# A Nanobody on a Bacterial MmcQ/YjbR Protein: Which Substitutions Suit the Surface?

The target is a bacterial DNA-binding protein of the MmcQ/YjbR family; the stretch used here may be one domain of it. The binder is a nanobody. Throughout this document, structures and binding effects alike are computed, not measured. Residues are numbered sequentially along each chain.

Target sequence: MSFSGATEEVQWEDHLLFKVGGKIFVISALDNTAENMMSMKCDPEIFDELVESEGIVPAPYLAKAKWIAVKKNCRLKPAELKALIKTSYNLVFQKLPKRVKTEIQFPS

Starting nanobody: QVQLVETGGGLVQPGGSLRLSCTASGFTFDDMFMTWYRQAPGKQRELVAVILDDDGSTNYTDSVRGRFTISRDNTKNMVYLQMNSLKPEDTAVYYCNVLYSNSWGQGTQVTVSS

Folding the sequences together gives this model.
């Protein structure tokens, strides 16, 4: 599923980096056997509750920044996963410079 | 090709300070989450600090919190680790890297000797 301005996919070793305005909002494992399938920024207000869910943990080394990792054994429905990804996108997007946000929303 | 070159290590007395530098080349630096790790003899490599791209978020292992500061200069493709109030247990080879990368440079030796 595509988000506005989320066009850059960068491979770094065994991970794909998804970016908006040049900033990472999802880190995705390329290796199908990887325990952590994806990591993304999480709404700080739900972080503590969300990481108690089966298959969702604080992202390694990124917990203070409120990033979560979603494991292969999570029981999220596709719509729930998309909502978490959308939240990460929005959190990163809102911190982009105003000109960059305008260009993403209203491309010429 | 990707290269990460660590510098700034040395011998220092307890309580002293050092500033480590990491020069990155061969990739788009601005967009990457950068880290410092360290490895003491006979121990596993451990995370010391991480800095996210440009939202200013940092995280540190508890043993260095308040004493070490990670920073970056995207115009120079550099990441830094300012180490203050150094202790003998900080003795290690220090490595910079991109978060979750398995590719390592030579590192820079830091020795804190009483």
């Amino acid at each position: 599923m595509s988000f506005s301005g989320a066009t850059e996919e960068v491979q770094w070793e065994d991970h794909l980096l998804f970016k908006v305005g040049g900033k990472i909002f999802v880190i995705s494992a390329l290796d199908n056997t990887a325990e952590n399938m994806m990591s993304m920024k999480c709404d700080p207000e739900i972080f503590d509750e969300l990481v108690e869910s089966e298959g969702i943990v604080p992202a390694p080394y990124l917990a203070k920044a409120k990033w979560i990792a979603v494991k292969k054994n999570c029981r999220l429905k596709p719509a729930e996963l998309k909502a978490l990804i959308k939240t990460s996108y929005n959190l990163v997007f809102q911190k982009l410079p105003k000109r960059v946000k305008t260009e993403i929303q209203f491309p010429s | 090709q990707v290269q990460l070159v660590e510098t700034g290590g040395g011998l220092v007395q307890p309580g002293g300070s050092l500033r480590l530098s990491c020069t990155a080349s061969g990739f788009t630096f601005d967009d990457m989450f950068m880290t410092w790790y360290r490895q003491a003899p006979g121990k596993q490599r451990e995370l010391v600090a991480v800095i996210l791209d440009d939202d200013g978020s940092t995280n540190y292992t508890d043993s260095v919190r308040g004493r070490f500061t990670i920073s970056r200069d995207n115009t120079k493709n550099m990441v830094y680790l300012q180490m203050n109030s150094l202790k003998p247990e900080d003795t290690a080879v220090y490595y910079c890297n991109v978060l979750y990368s398995n590719s390592w440079g030579q590192g820079t030796q830091v020795t804190v000797s009483s």

How does the starting design sit? In the model, binder Phe33 lies against a nonpolar patch formed by target Ile24, Ile27, Leu62 and Trp67. Binder Val2, Phe27, Met32 and Val98 gather around target Trp12. Binder Asp31 forms a salt bridge with target Lys19, and Ser101, Asn102 and Ser103 hydrogen-bond to target Glu13. Tyr100 reaches His15, Ile27 and the backbone of Pro60. This design is the first template, and each variant is compared with the template of its moment.

## 1. V98Y/Y100I/S101H

What happens when three neighbors in CDR3 change together? In the template, Val98 touches target Trp12, Tyr100 touches His15 and Ile27 and hydrogen-bonds to the backbone of Pro60, and Ser101 serves Trp12 and Glu13.

Result: the variant scores far below the template, which stays. The new side chains have no reliable modelled placement. One plausible factor is that isoleucine cannot make tyrosine's side-chain hydrogen bond to Pro60, though the three substitutions cannot be separated.

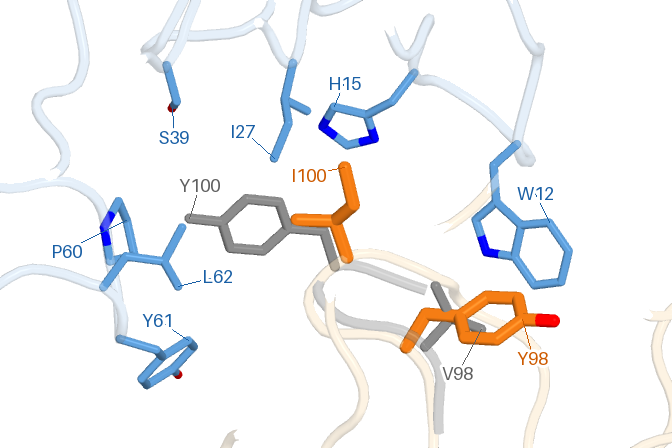
V98Y and Y100I laid onto the earlier design's pose, near target Trp12, His15, Ile27, Pro60 and Leu62 (old side chains gray, new ones orange, target residues blue). Throughout, dashed lines are the polar contacts of just the one model drawn; the text follows the consensus of the predictions, so the two can differ.

## 2. D30S/F33W/D55G

Can a larger aromatic replace Phe33 in CDR1, against target Ile24, Ile27, Leu62 and Trp67? Two aspartates change as well: Asp30, at the edge of target Lys23, and Asp55, at the edge of Lys41 and Lys95.

Result: this combination is predicted to be strongly damaging, and the template is kept. The model does not settle on a trustworthy interface. Tryptophan may simply be too large for phenylalanine's place, but the lost negative charges near lysines could also matter.

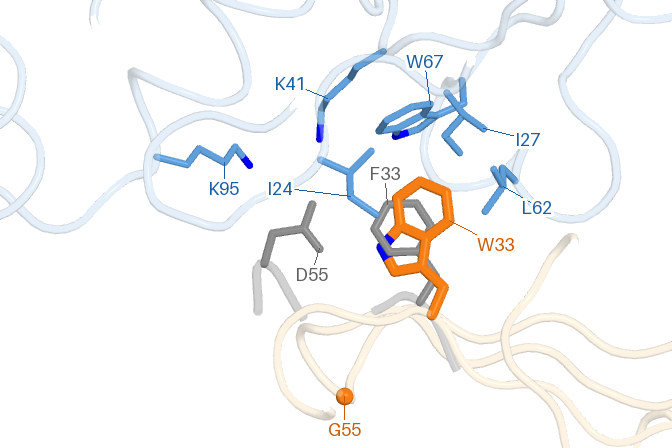
F33W and D55G, with target Ile24, Ile27, Lys41, Leu62, Trp67 and Lys95.

## 3. F33L/L52V

And if the nonpolar side chains shrink instead? F33L trims the contact with target Ile24, Ile27, Leu62 and Trp67, while L52V, in CDR2, trims the one with Leu62 and Ala65.

Result: predicted affinity decreases sharply, so the template does not change. No dependable pose emerges for either new residue. Both substitutions keep the nonpolar character but give up size, which may leave the patch less well covered.

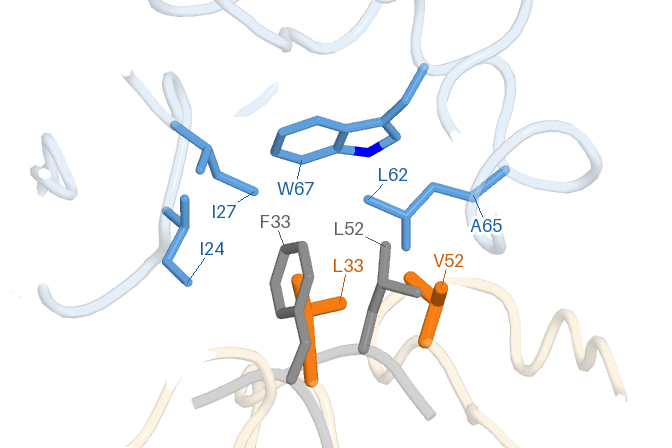
F33L and L52V, with target Ile24, Ile27, Leu62, Ala65 and Trp67.

## 4. D31I/S103K

What does a nonpolar residue do beside a lysine? Asp31 in CDR1 holds a salt bridge with target Lys19 and touches Gly22. Ser103, late in CDR3, hydrogen-bonds to target Glu13 and here becomes lysine.

Result: the variant is disfavored by the calculation, and the template stands. The new contacts cannot be read with confidence. A bulky nonpolar isoleucine probably suits the surroundings of Lys19 poorly; the share owed to S103K is unknown.

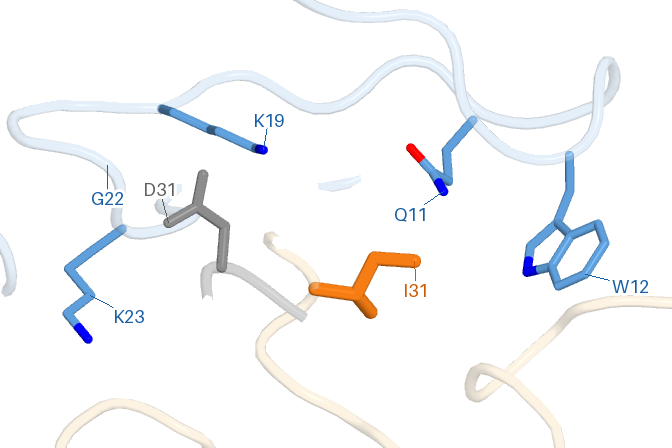
D31I, with target Gln11, Trp12, Lys19, Gly22 and Lys23.

## 5. F33L/D55Y

Does F33L fare differently with another partner? Phe33 again gives up its ring against target Ile24, Ile27, Leu62 and Trp67, while Asp55, only marginally in contact with target Lys41 and Lys95, becomes tyrosine.

Result: binding is predicted to diminish greatly, and the template remains. Again the modelled interface is too uncertain to interpret. Leucine's smaller, non-aromatic side chain is a reasonable suspect, although D55Y also removes a negative charge near two lysines.

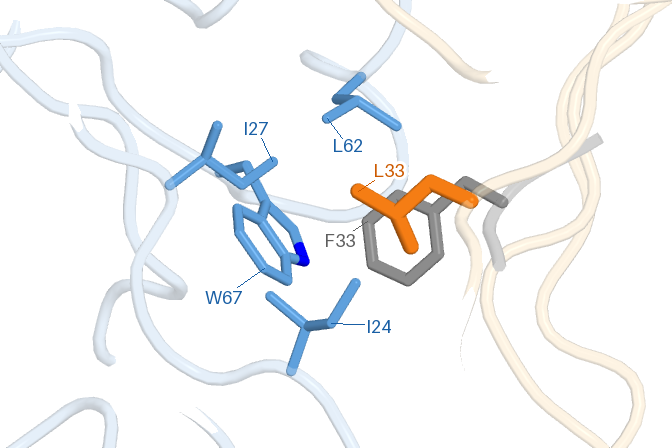
F33L, with target Ile24, Ile27, Leu62 and Trp67.

## 6. F33R/Y100H

Could a positive charge work at position 33? Arginine would replace Phe33 at the nonpolar patch, while histidine replaces Tyr100, which touches target His15 and Ile27 and hydrogen-bonds to the backbone of Pro60.

Result: the variant falls far below the template, which is retained. Neither new side chain is placed convincingly. Arginine's charge is likely costly against Ile24, Ile27, Leu62 and Trp67, but Y100H may contribute too.

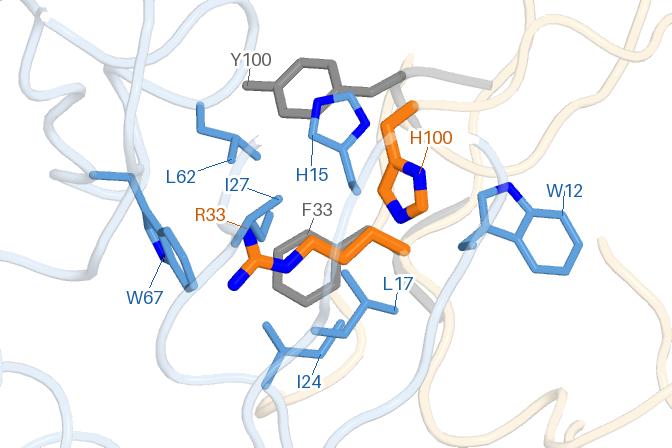
F33R and Y100H laid onto the earlier design's pose, near target His15, Ile24, Ile27, Leu62 and Trp67.

## 7. F27I/D31G

Is the salt bridge from Asp31 to target Lys19 worth keeping? This variant removes that side chain altogether with D31G, and replaces Phe27, which rests on target Trp12, with isoleucine.

Result: the pair is predicted to be advantageous and becomes the new template. Ile27 still covers Trp12, and Gly31 now makes a backbone hydrogen bond to Lys19 in place of the salt bridge. These contacts alone do not explain the gain, nor do they show which substitution brings it.

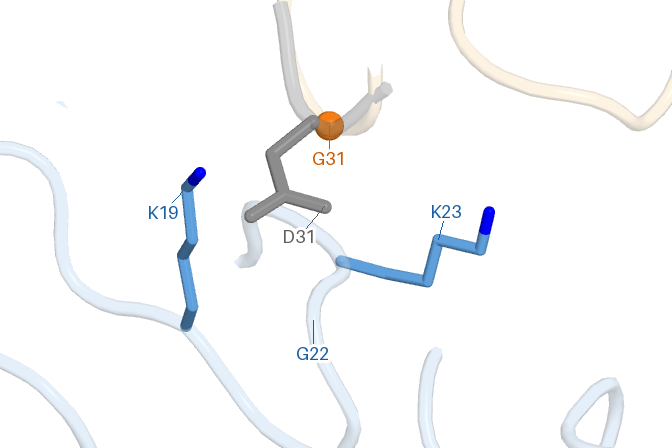
D31G, with target Lys19, Gly22 and Lys23.

## 8. F33Y/D53Y

What does one added hydroxyl do at position 33? Tyrosine keeps the ring of Phe33 but is more polar. In CDR2, Asp53, lying against target Lys23, also becomes tyrosine.

Result: the score drops far below the template, which is unchanged. The model offers no firm picture of either tyrosine. The hydroxyl may sit badly among target Ile24, Ile27, Leu62 and Trp67, yet D53Y could be just as responsible.

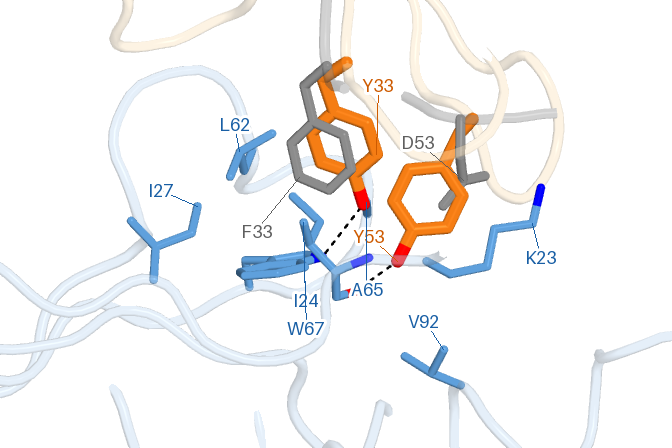
F33Y and D53Y, with target Lys23, Ile24, Ile27, Leu62, Ala65, Trp67 and Val92.

## 9. L99Y/Y100L

Can two neighbors in CDR3 trade identities? Leu99 touches target Tyr61 and Leu62; Tyr100 touches Ile27 and Pro60 and hydrogen-bonds to the Pro60 backbone.

Result: the swap is disfavored, and the template holds. Yet the contacts look sound: Tyr99 takes over Ile27, Pro60 and the hydrogen bond while also touching Leu62, and Leu100 rests on His15. Even a new salt bridge from Asp55 to Lys41 appears. The contacts do not explain the lower ranking.

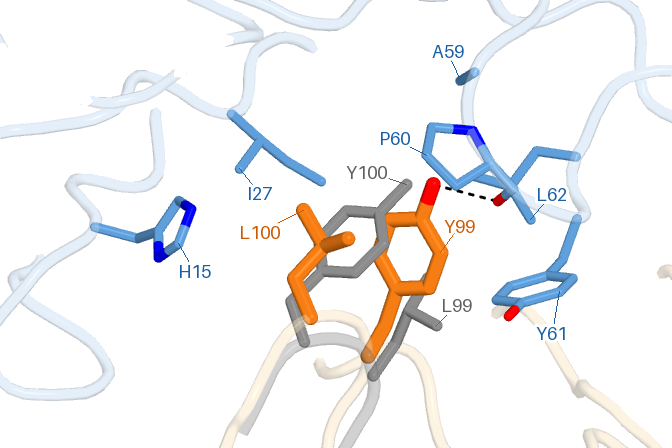
L99Y and Y100L, with target His15, Ile27, Ala59, Pro60, Tyr61 and Leu62.

## 10. G31S/V98L

Would a small polar side chain improve on Gly31, which makes a backbone hydrogen bond to target Lys19? And would a larger nonpolar one improve on Val98, against target Trp12?

Result: predicted affinity decreases, and the template stays. Ser31 keeps the Lys19 bond and adds one to the backbone of Gly22, while Leu98 touches both Gln11 and Trp12. However, Ser101, Asn102 and Ser103 lose their hydrogen bonds to Glu13, a loss of polar contact that may outweigh the gains.

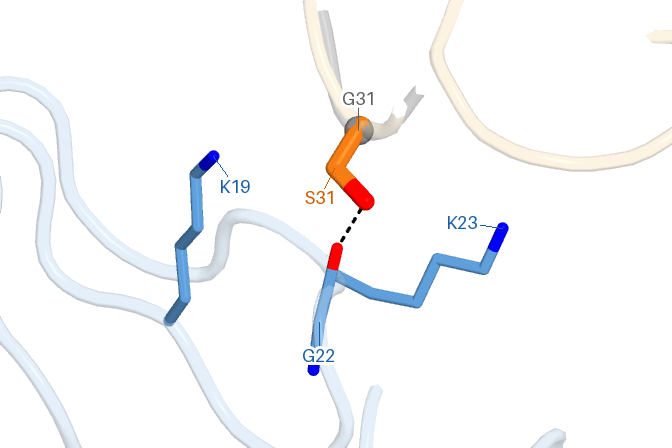
G31S, with target Lys19, Gly22 and Lys23.

## 11. I27V/Y100I/S103L

How much do small trims and lost polar groups cost? Ile27, on target Trp12, becomes valine; Tyr100, on Ile27 and Pro60, becomes isoleucine; Ser103, hydrogen-bonded to Glu13, becomes leucine.

Result: the calculation strongly disfavors this variant, so the template carries on. Its interface is not modelled reliably. Leucine cannot hydrogen-bond to Glu13 through its side chain, nor isoleucine to Pro60, which may explain part of the drop.

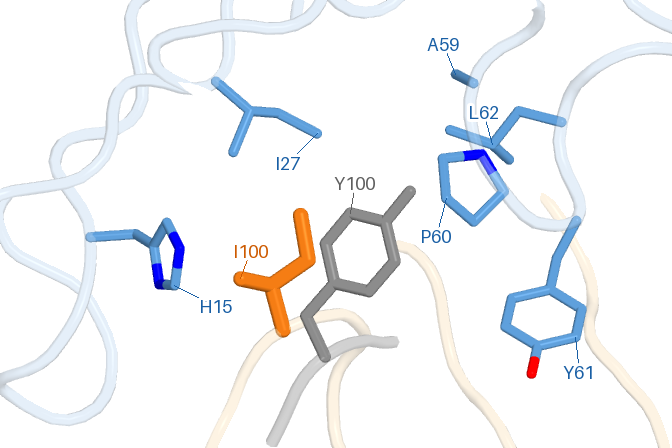
Y100I, with target His15, Ile27, Ala59, Pro60, Tyr61 and Leu62.

## 12. F33Y/D53T

Does F33Y do better when Asp53 becomes a small threonine? Phe33 still faces target Ile24, Ile27, Leu62 and Trp67, and Asp53 still lies on Lys23.

Result: the outcome is predicted to be severely damaging, and the template is untouched. No convincing pose supports the new side chains. Tyrosine's added polarity against a nonpolar patch remains a plausible cause, but position 53 changes here too.

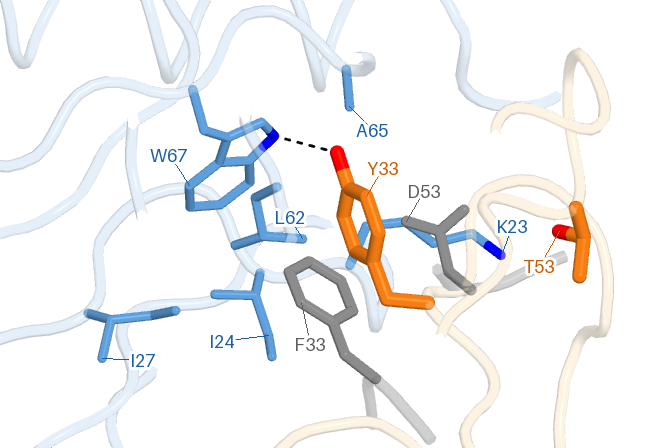
F33Y and D53T, with target Lys23, Ile24, Ile27, Leu62, Ala65 and Trp67.

## 13. V98I/L99Y/Y100L

What if the swap at 99 and 100 returns with one more substitution, V98I, at the residue resting on target Trp12?

Result: the variant scores above the template and replaces it. Ile98 stays on Trp12, Tyr99 again holds Ile27, Pro60 and Leu62, and Leu100 meets His15. Asp53 gains hydrogen bonds to Lys23 and the Ile24 backbone, while Asp54 loses its salt bridge with Lys23. Since the swap without V98I ranks lower, V98I appears to help in this setting, perhaps through its slightly larger nonpolar side chain.

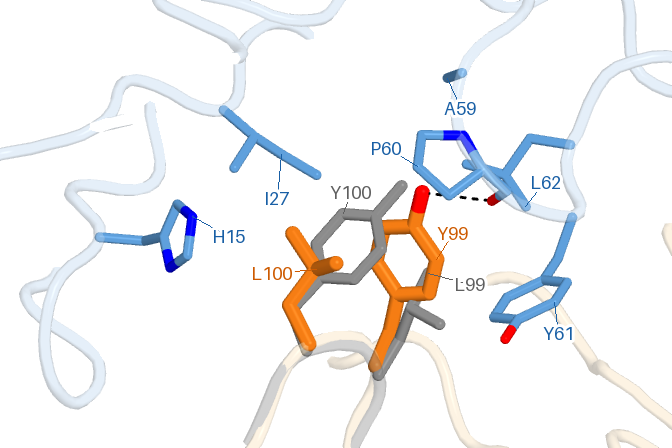
L99Y and Y100L, with target His15, Ile27, Ala59, Pro60, Tyr61 and Leu62.

## 14. I27E/L100I

Can Ile27, on target Trp12, give way to a negative charge? Leu100, on target His15, becomes isoleucine at the same time.

Result: binding is predicted to fall steeply, and the template is kept. Glu27 still touches Trp12, Ile100 reaches His15 and Ile27, and Asp53, Asp54 and Asp55 gain salt bridges with Lys23, Lys41 and Lys95. Gly31 and Asp53 lose hydrogen bonds, though. A charge on Trp12 may cost more than the new salt bridges return.

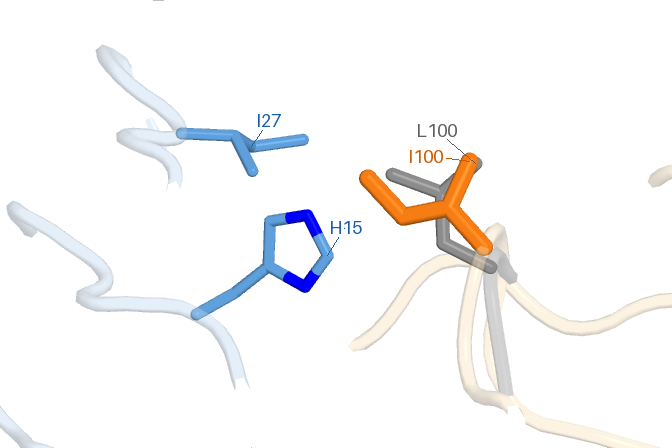
L100I, with target His15 and Ile27.

## 15. D53P/T58V/I98K

What if the charge at Trp12 is positive? I98K puts lysine there. D53P replaces the residue hydrogen-bonded to target Lys23 and the Ile24 backbone, and T58V alters a residue at the margin of Lys64.

Result: the variant ranks far below the template, which persists. The altered residues have no credible placement. Lysine is a poor substitute for isoleucine's nonpolar contact, though D53P may also do harm.

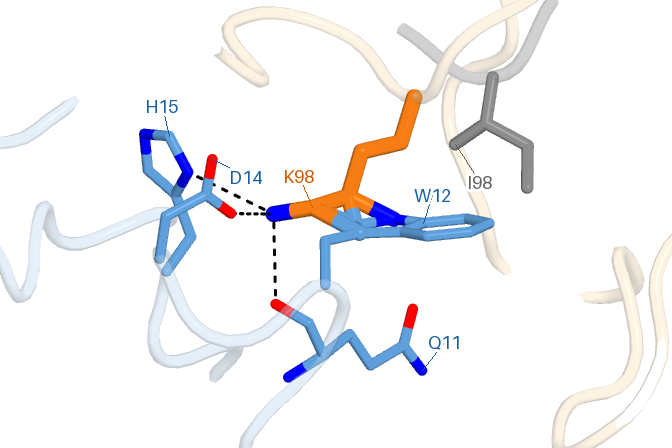
I98K, with target Gln11, Trp12, Asp14 and His15.

## 16. Y99R/S103P

Is Tyr99 replaceable by a long charged side chain? It touches target Ile27, Pro60 and Leu62 and hydrogen-bonds to the Pro60 backbone. Ser103, hydrogen-bonded to Glu13, becomes proline.

Result: a large loss is predicted, and the template does not move. The modelled contacts are too doubtful to use. Arginine gives up the aromatic ring at a largely nonpolar site, a likely penalty, while S103P removes a side chain able to hydrogen-bond to Glu13.

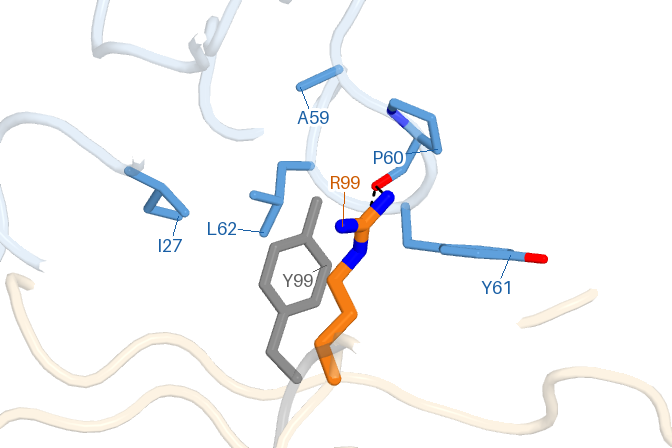
Y99R, with target Ile27, Ala59, Pro60, Tyr61 and Leu62.

## 17. M32F/D53Q

Can Met32, resting on target Leu17, become aromatic while Asp53 loses its charge but stays polar?

Result: the pair is favored by the calculation and becomes the template. Phe32 covers Trp12 as well as Leu17. Gln53 keeps the side-chain hydrogen bond to the Ile24 backbone and touches Lys23 and Ile24, though the backbone bond to Lys23 goes. Asp30 gains a salt bridge with Lys23. Added aromatic contact may help, but the two effects are not separated.

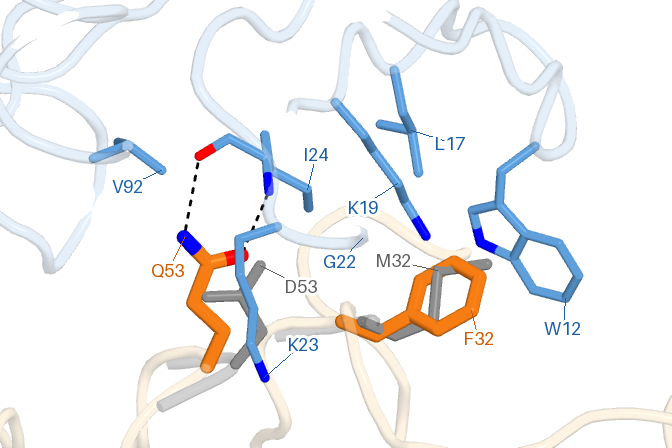
M32F and D53Q, with target Trp12, Leu17, Lys19, Gly22, Lys23, Ile24 and Val92.

## What this target wants from a binder

The last template is the overall best, predicted to bind far better than the starting design.

Final nanobody: QVQLVETGGGLVQPGGSLRLSCTASGITFDGFFMTWYRQAPGKQRELVAVILQDDGSTNYTDSVRGRFTISRDNTKNMVYLQMNSLKPEDTAVYYCNIYLSNSWGQGTQVTVSS

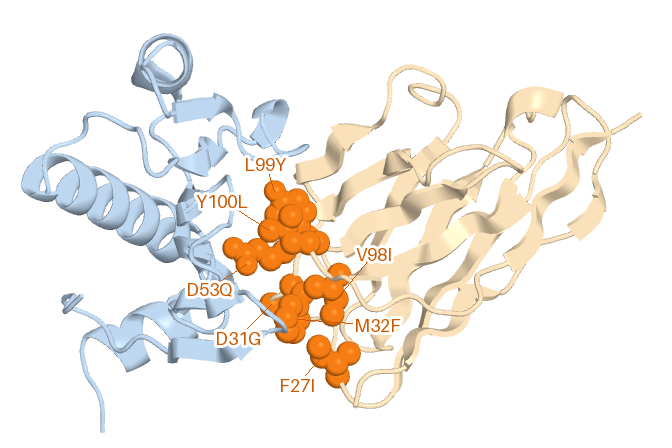
The whole final complex, target pale blue and binder pale orange, with side chains that differ from the start as orange spheres.

What do the predictions favor? At target Ile24, Leu62 and Trp67, keep binder Phe33: every variant with tryptophan, leucine, arginine or tyrosine there scores far lower, though always alongside other substitutions. Around target Trp12, favor nonpolar side chains, with isoleucine at 27 and 98 and phenylalanine at 32, and avoid charge.

Near Ile27, Pro60 and His15, Tyr99 with Leu100 works in the company of Ile98, but not with Val98. Facing Glu13, keep Ser101, Asn102 and Ser103; variants changing either serine all rank lower, again in combinations.

By Lys19 and Lys23, Gly31, Asp30 and Gln53 serve well in the model. Negative charge is no guarantee there: the best design lacks Asp31, and extra salt bridges do not rescue I27E/L100I.